Substitutions in a minibinder against a bacterial NUDIX hydrolase

The target is a bacterial NUDIX hydrolase: MSSAQHCPQCGAAIQVYRNPVPTVDVVVQFPDRTIVLIKRKNPPYGWALPGGFVDYGESLEQAATREAAEETGLQVQLLGLVGVYSSPKRDLRQHTLSVTFAARPLSPETLQAGDDASSVSRFALDALPELAFDHAGIVADYHRWVLQCGDLTQRGVSKGRSVCIL

The starting minibinder has 82 residues: SNMTKEDFEELFDYARENLEKMSHEELKEDLRERVEALGGDEDDFTVFKQVLMDYNHGKEEGDLKEFYKLFEKYREYIRENV

Predicted complex (target, then binder):
């Protein structure tokens, strides 16, 4: 719902629209099948996927690679789209939506917590900590996808395993 | 929300006492059931879980009033915007 404000020069009512805020999140998976999580420094606390707001002027992919680098120190290669998560309840601070990507690290040795995280670590997909936001559901979707693609890639067995991740 | 302040405080004390006694999933499901038994809804549970995570992150002695205020703040967001 938009709210009204007034022009400071003429006093006329001005309509201001409230749109959901776009964000990105990145599932960065290492070869040992762990994913990168950061421990948030600010509420809502908890472990979370690396991610953040999309800046004006950047594409979703640019935001995803920038946020991964800023929060985890990793250069990443995006492998594809995990999903879009738009529940108005997913972020208790404000109405956000997430476009979530899967990625692999190009620079795994550079893993380190960024300024906005108190810690960074890798977790197995079946041994995750409690996650902030709706990130538990996001990772569950990703995990299901990886298992499905792995099943589809049993050769007998077709190839294209990296393509299955996207 | 049908959860009173007193309901929140009792449940929050219970949850804090069990953070290390139960597995993550066991406590989560137990808390969901307890919230429901107190007349709370799924939003009450979601918000309660987040407040517990905020407490656990700090590992501080918590003033129950401060955590109840945080619970109310998150619930107000939902009430006003969802």

All structures and binding effects described here are predicted by computation, and none is measured.

Step 1. The substitution p.Arg16Lys alters a residue in the binder's first helix that has no lasting contact with the target. The variant is predicted to bind about as well as the baseline, the best design so far. Lys16 also stays clear of the target, which probably explains the tolerance. The starting design remains the baseline.

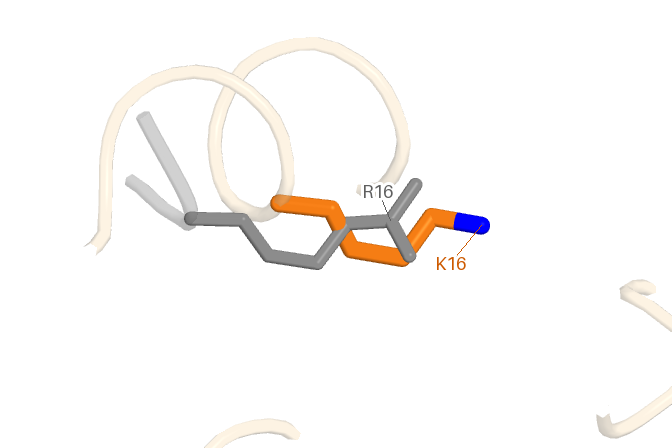
The site of p.Arg16Lys, with the old side chain gray and the new one orange; target residues, otherwise blue, are too distant to appear. Dashes in these pictures mark polar contacts in a single prediction; the text counts only contacts that most of the models share.

Step 2. Here p.Asp43His, p.Lys49Ala, p.Tyr77Gln and p.Asn81Tyr come together. Binder Asp43 and Lys49 form salt bridges with target Lys89 and Glu130, respectively, and binder Asn81 hydrogen-bonds to target Arg18. Binder Tyr77 lies against target Leu92, Arg93 and Gln94 and hydrogen-bonds to that loop's backbone. The combination is predicted to bind more poorly and is dropped. No reliable complex emerges. Losing the charge pairs or the aromatic ring could be responsible, but the effects cannot be separated.

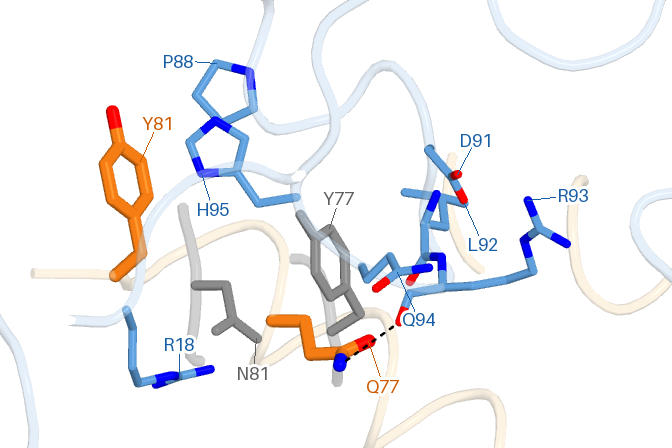
The substitutions p.Tyr77Gln and p.Asn81Tyr, with target Arg18, Pro88 and Asp91 through His95.

Step 3. In helix 3, p.Gln50Phe replaces a glutamine that rests against target Pro44 and Leu92 and hydrogen-bonds to the backbone of target Tyr45. Relative to the baseline, it is predicted to disfavor complex formation and is not kept. The binder's placement is uncertain, but phenylalanine cannot make the amide's hydrogen bond and may be too bulky here.

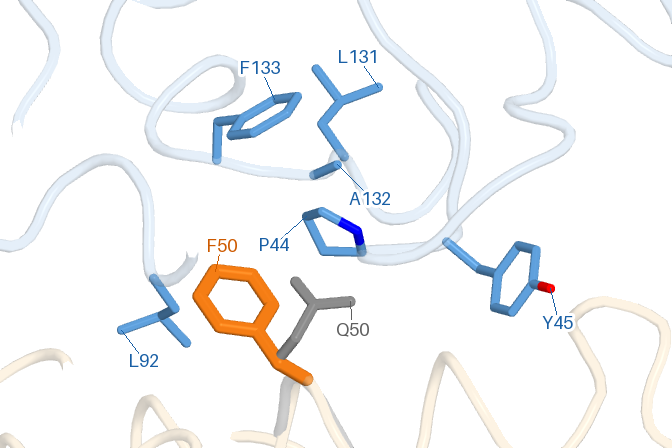
The p.Gln50Phe variant overlaid on the baseline pose, among target Pro44, Tyr45, Leu92 and Phe133.

Step 4. This step combines p.Gln50Arg, p.Met53Phe, p.His57Phe and p.Ile78Arg. Binder Gln50 bridges target Pro44 and Leu92, Met53 meets target Glu130 and Leu131, and Ile78 touches target Leu92. Binder His57 contacts target Lys39 and Tyr45 and hydrogen-bonds to the Arg40 backbone. The computed consequence for complex formation is a loss, so the baseline stands. The new contacts cannot be assigned with confidence. Arginines beside the nonpolar target Leu92 are a plausible liability, though the new rings may also fit poorly.

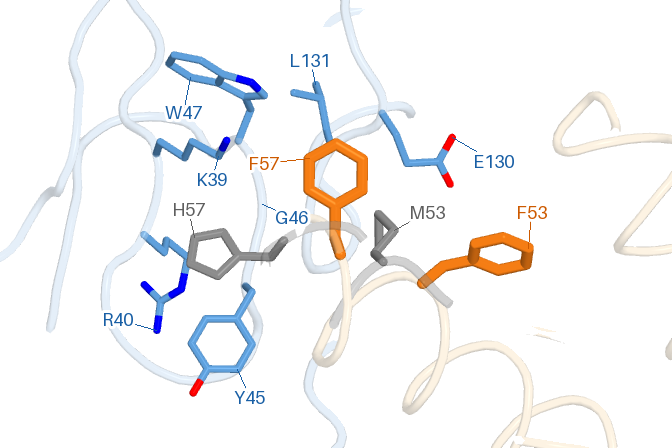
The substitutions p.His57Phe and p.Met53Phe, with target Lys39, Arg40, Tyr45, Glu130 and Leu131.

Step 5. The substitutions are p.Lys49Phe, p.Asp54Asn, p.His57Phe and p.Tyr77Glu. Binder Lys49 pairs with target Glu130, and Tyr77 holds the target's Leu92 loop. Binder Asp54 and His57 both touch target Tyr45, the aspartate also bonding to its backbone. The predicted outcome for target engagement is a loss, and the set is discarded. No dependable arrangement is found. Removing a salt bridge and exchanging a packed ring for a carboxylate may both contribute.

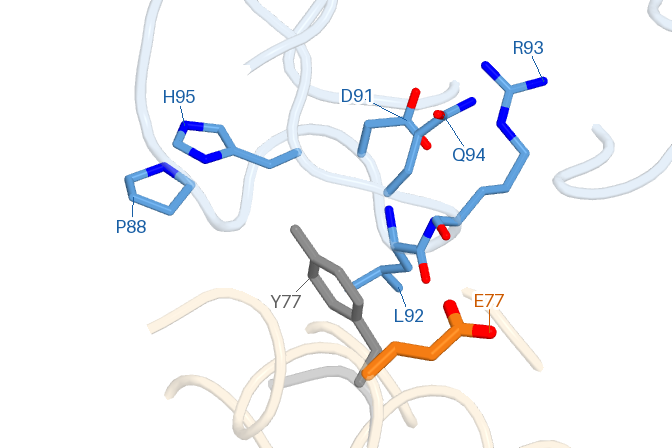
The variant containing p.Tyr77Glu overlaid on the baseline pose, with target Pro88 and Asp91 through His95.

Step 6. Alone, p.Lys49Arg replaces the helix 3 lysine that lies against target Glu130 and pairs with its charge. Predicted binding improves, and this variant becomes the baseline. Arg49 keeps the salt bridge while giving up the packing. Its broad guanidinium group may meet the carboxylate in a better geometry, although the contacts alone do not establish why it gains.

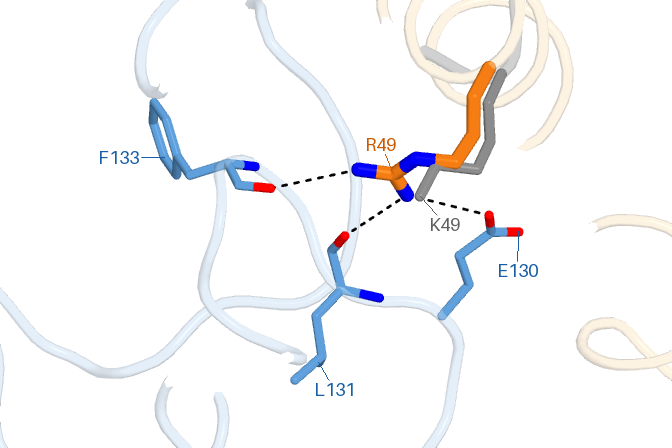
The substitution p.Lys49Arg, with target Glu130, Leu131 and Phe133.

Step 7. Farther along helix 3, p.Lys59Arg changes a residue with no persistent target partner. The binder bearing it is predicted to hold the target far less well than the baseline and is set aside. No trustworthy complex is obtained, and the contacts do not explain so large an effect.

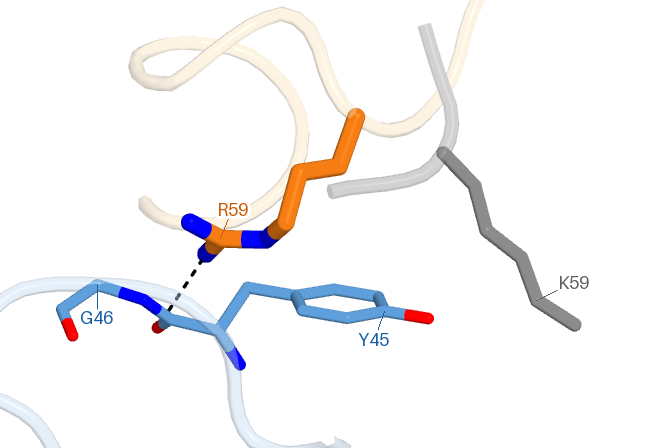
The substitution p.Lys59Arg, with target Tyr45 and Gly46.

Step 8. In helix 4, p.Tyr77Gln now appears by itself. The tyrosine covers target Leu92, Arg93 and Gln94 and hydrogen-bonds to the backbone of target Pro88, Gln94 and His95. The prediction is a far poorer binder, so Tyr77 stays. The variant cannot be placed reliably. Glutamine can form hydrogen bonds, but probably lacks the reach and flat surface that fit tyrosine to this loop.

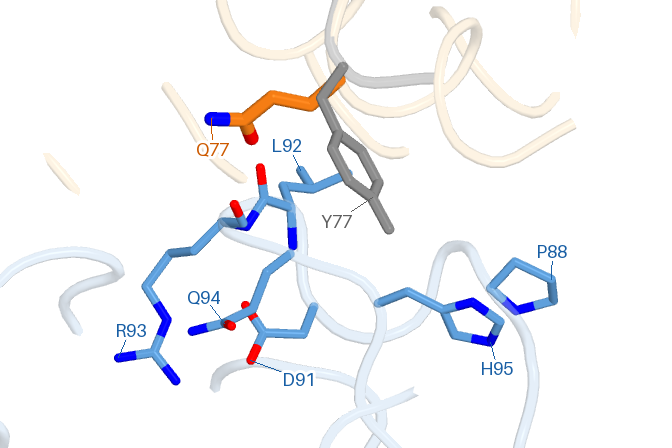
The p.Tyr77Gln variant overlaid on the baseline pose, with target Pro88 and Asp91 through His95.

Step 9. The substitution p.Asp54Val replaces the helix 3 aspartate that touches target Tyr45 and bonds to its backbone. Relative to the baseline, it is predicted to favor complex formation greatly, and it is carried forward with Arg49. Val54 only grazes target Pro44 and Tyr45. Elsewhere, binder Lys28 gains a salt bridge to target Glu130, while binder His24 stops packing there. At target Lys89, binder Asp44 takes over the salt bridge from Asp43, and Val47 comes into contact. The gain may reflect this wider resettling more than any contact made by valine.

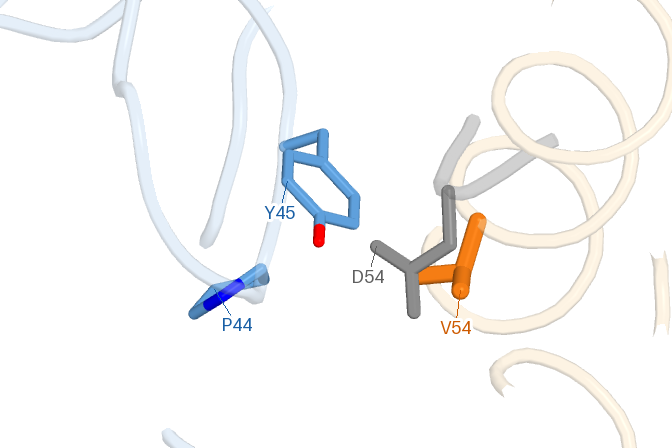
The substitution p.Asp54Val, with target Pro44 and Tyr45.

Step 10. This step joins p.Arg49Gly, p.Gln50Asn, p.Glu66Met and p.Tyr74Phe. In the current baseline, Arg49 bonds to the backbone of target Leu131 and Phe133, while Gln50 bonds to that of target Arg90 and touches Leu92 and Phe133. Binder Glu66 hydrogen-bonds to target Tyr45, and Tyr74 rests on target Leu92. The modelled consequence for binding is a large loss, and none is retained. Gly49 has no stable partner, Asn50 bonds to the target's Phe133 backbone, Met66 meets target Pro43, and Phe74 still touches target Leu92. Binder Val47 and Tyr77 lose their packing against that leucine, which, with the lost arginine bonds, may account for the decline.

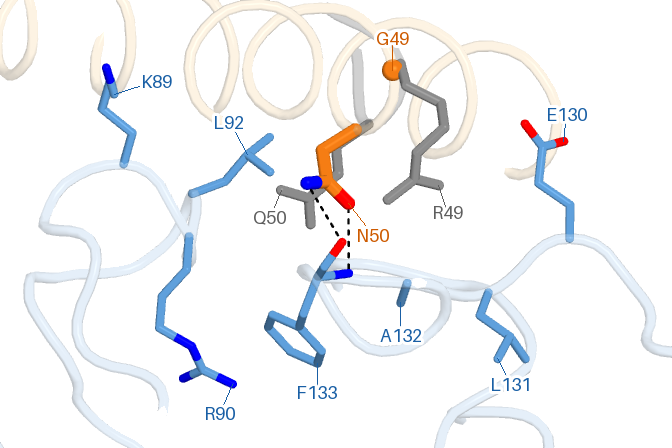
The substitutions p.Gln50Asn and p.Arg49Gly, with target Arg90, Leu92 and Glu130 through Phe133.

Step 11. Here p.His24Tyr and p.Gly58Leu accompany the reversions p.Arg49Lys and p.Val54Asp. Binder His24 hydrogen-bonds to target Glu130, Arg49 bonds to nearby target backbone, Val54 brushes target Pro44 and Tyr45, and Gly58 has no regular contact. The predicted outcome for target engagement is an improvement, and all four enter the baseline. Tyr24 lies against target Glu130, and Lys49 pairs with its charge. Leu58 adds packing against target Tyr45, whose backbone again bonds to binder Asp54 and Gln50. The larger side chains at 24 and 58 plausibly help by covering more target surface, though neither is tested alone.

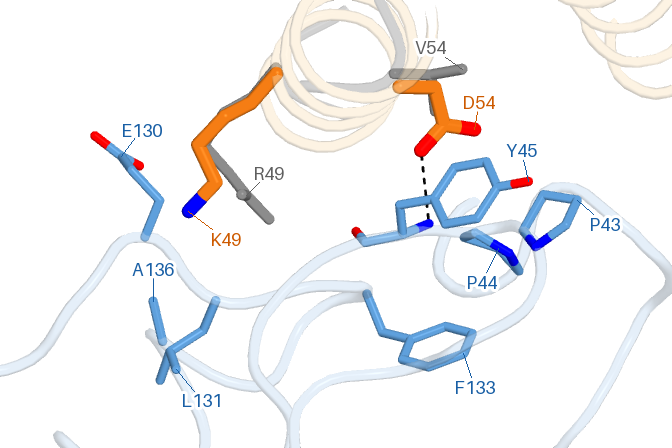
The substitutions p.Arg49Lys and p.Val54Asp, with target Pro44, Tyr45, Glu130, Leu131 and Phe133.

Step 12. The substitution p.Ile78Val shortens a helix 4 side chain that contacts target Leu92. Predicted binding holds about steady, and the baseline keeps isoleucine. Val78 scarcely reaches the leucine, while binder Asp44 gains packing against target Lys89. Close contact from position 78 therefore seems dispensable, perhaps because neighboring binder residues also cover the leucine.

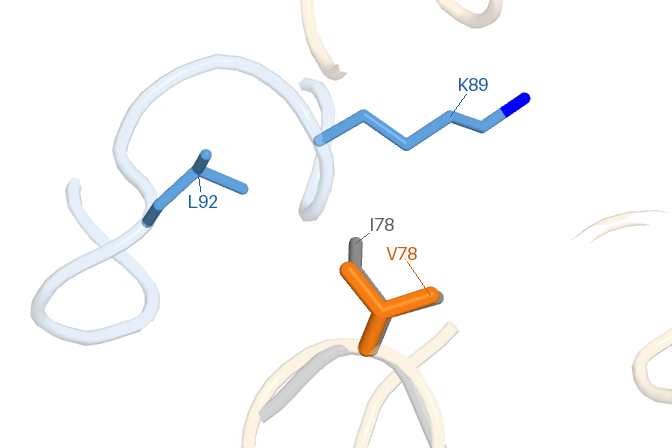
The substitution p.Ile78Val, with target Lys89 and Leu92.

Step 13. The substitutions are p.Asp43Tyr, p.Tyr74Leu, p.Ile78Gln and p.Val82Trp. Binder Asp43 skims target Ser87 and Lys89, Tyr74 and Ile78 contact target Leu92, and Val82 meets target Lys89. The variant is expected to bind less well than the baseline and is dropped. Tyr43 reaches target Ser87, Arg90 and Asp134, Leu74 stays on target Leu92, and Trp82 spans target Lys89 and Leu92. However, Gln78 disengages, and binder Tyr77 loses its bond to the target's Pro88 backbone. These losses may outweigh the added packing.

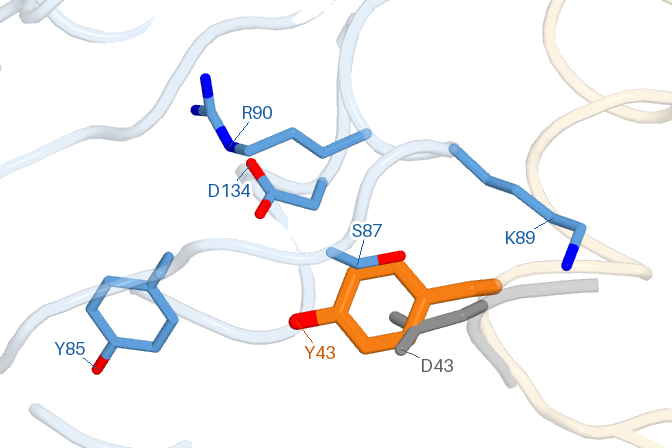
The substitution p.Asp43Tyr, with target Tyr85, Ser87, Lys89, Arg90 and Asp134.

Step 14. This step groups p.Thr46Ala, p.Asp54Asn, p.Tyr77Phe and p.Val82Gln. Binder Thr46 lightly contacts target Phe133 and Asp134, Asp54 engages target Pro44 and Tyr45, Tyr77 bonds to the backbone of target Pro88 and His95, and Val82 rests on target Lys89. The result is a poorer predicted binder, leaving the baseline unchanged. Ala46 remains marginal, Asn54 preserves the bond to target Tyr45, and Gln82 hardly reaches target Lys89. Phe77 retains the ring's packing against target Leu92 and Gln94 but makes no backbone bonds. The missing hydroxyl is a reasonable suspect, although it is not isolated.

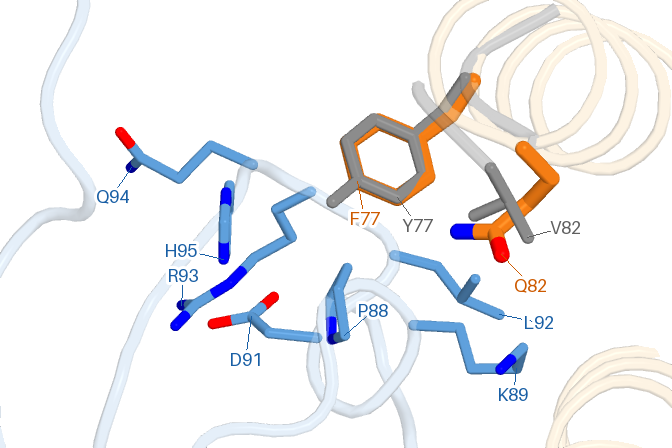
The substitutions p.Tyr77Phe and p.Val82Gln, with target Pro88, Lys89, Leu92, Gln94 and His95.

Step 15. At the binder's amino terminus, p.Ser1Ala replaces a serine in glancing contact with target Lys89. Relative to the baseline, it is predicted to leave complex formation essentially unaffected and is not adopted. Ala1 has no sustained contact, suggesting that the serine contributes little.

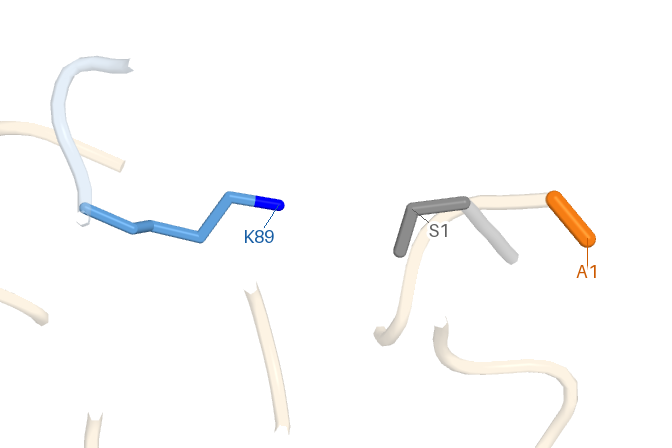
The substitution p.Ser1Ala, with target Lys89.

The best design overall is the one from step 11: SNMTKEDFEELFDYARENLEKMSYEELKEDLRERVEALGGDEDDFTVFKQVLMDYNHLKEEGDLKEFYKLFEKYREYIRENV

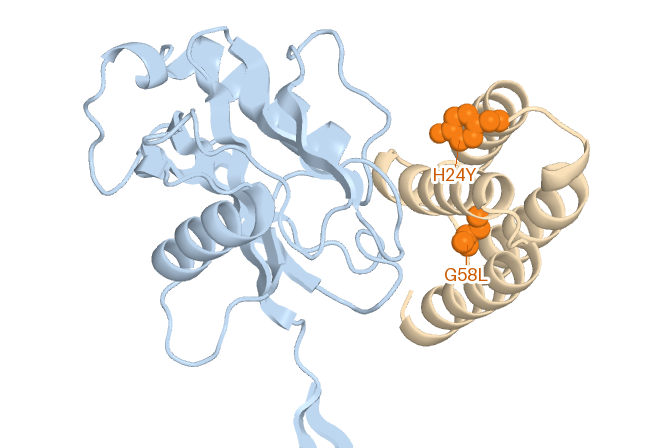
The whole final complex, with the target pale blue, the binder pale orange, and the side chains from p.His24Tyr and p.Gly58Leu as orange spheres.

This design has a confidently modelled interface and is predicted to bind far better than the start, from which it differs only by p.His24Tyr and p.Gly58Leu.

The predictions favor a binder that engages three target loops, mainly through helices 3 and 4. At the target's Pro88 to His95 loop, the clearest preference is for binder Tyr77, which offers both a ring and a hydroxyl. Binder Val47, Tyr74 and Ile78 supply nonpolar surface around target Leu92, with valine tolerated at 78, and binder Asp44 pairs with target Lys89. Around target Glu130, the favored binder presents positive charges at 28 and 49, with packing from Tyr24 and Met53. At target Tyr45, it presents Gln50 for backbone hydrogen bonding, and His57 and Leu58 for packing. Binder positions 49 and 54 allow alternatives: arginine and valine, respectively, improve predicted binding when introduced singly, yet the best design carries lysine and aspartate.

The predictions disfavor glutamine at binder position 77, phenylalanine at 50 and, for unexplained reasons, arginine at 59. More tentatively, because the evidence comes from combined substitutions, they argue against removing the charge at 49 or the hydroxyl at 77, and against placing a polar side chain at 78 beside target Leu92.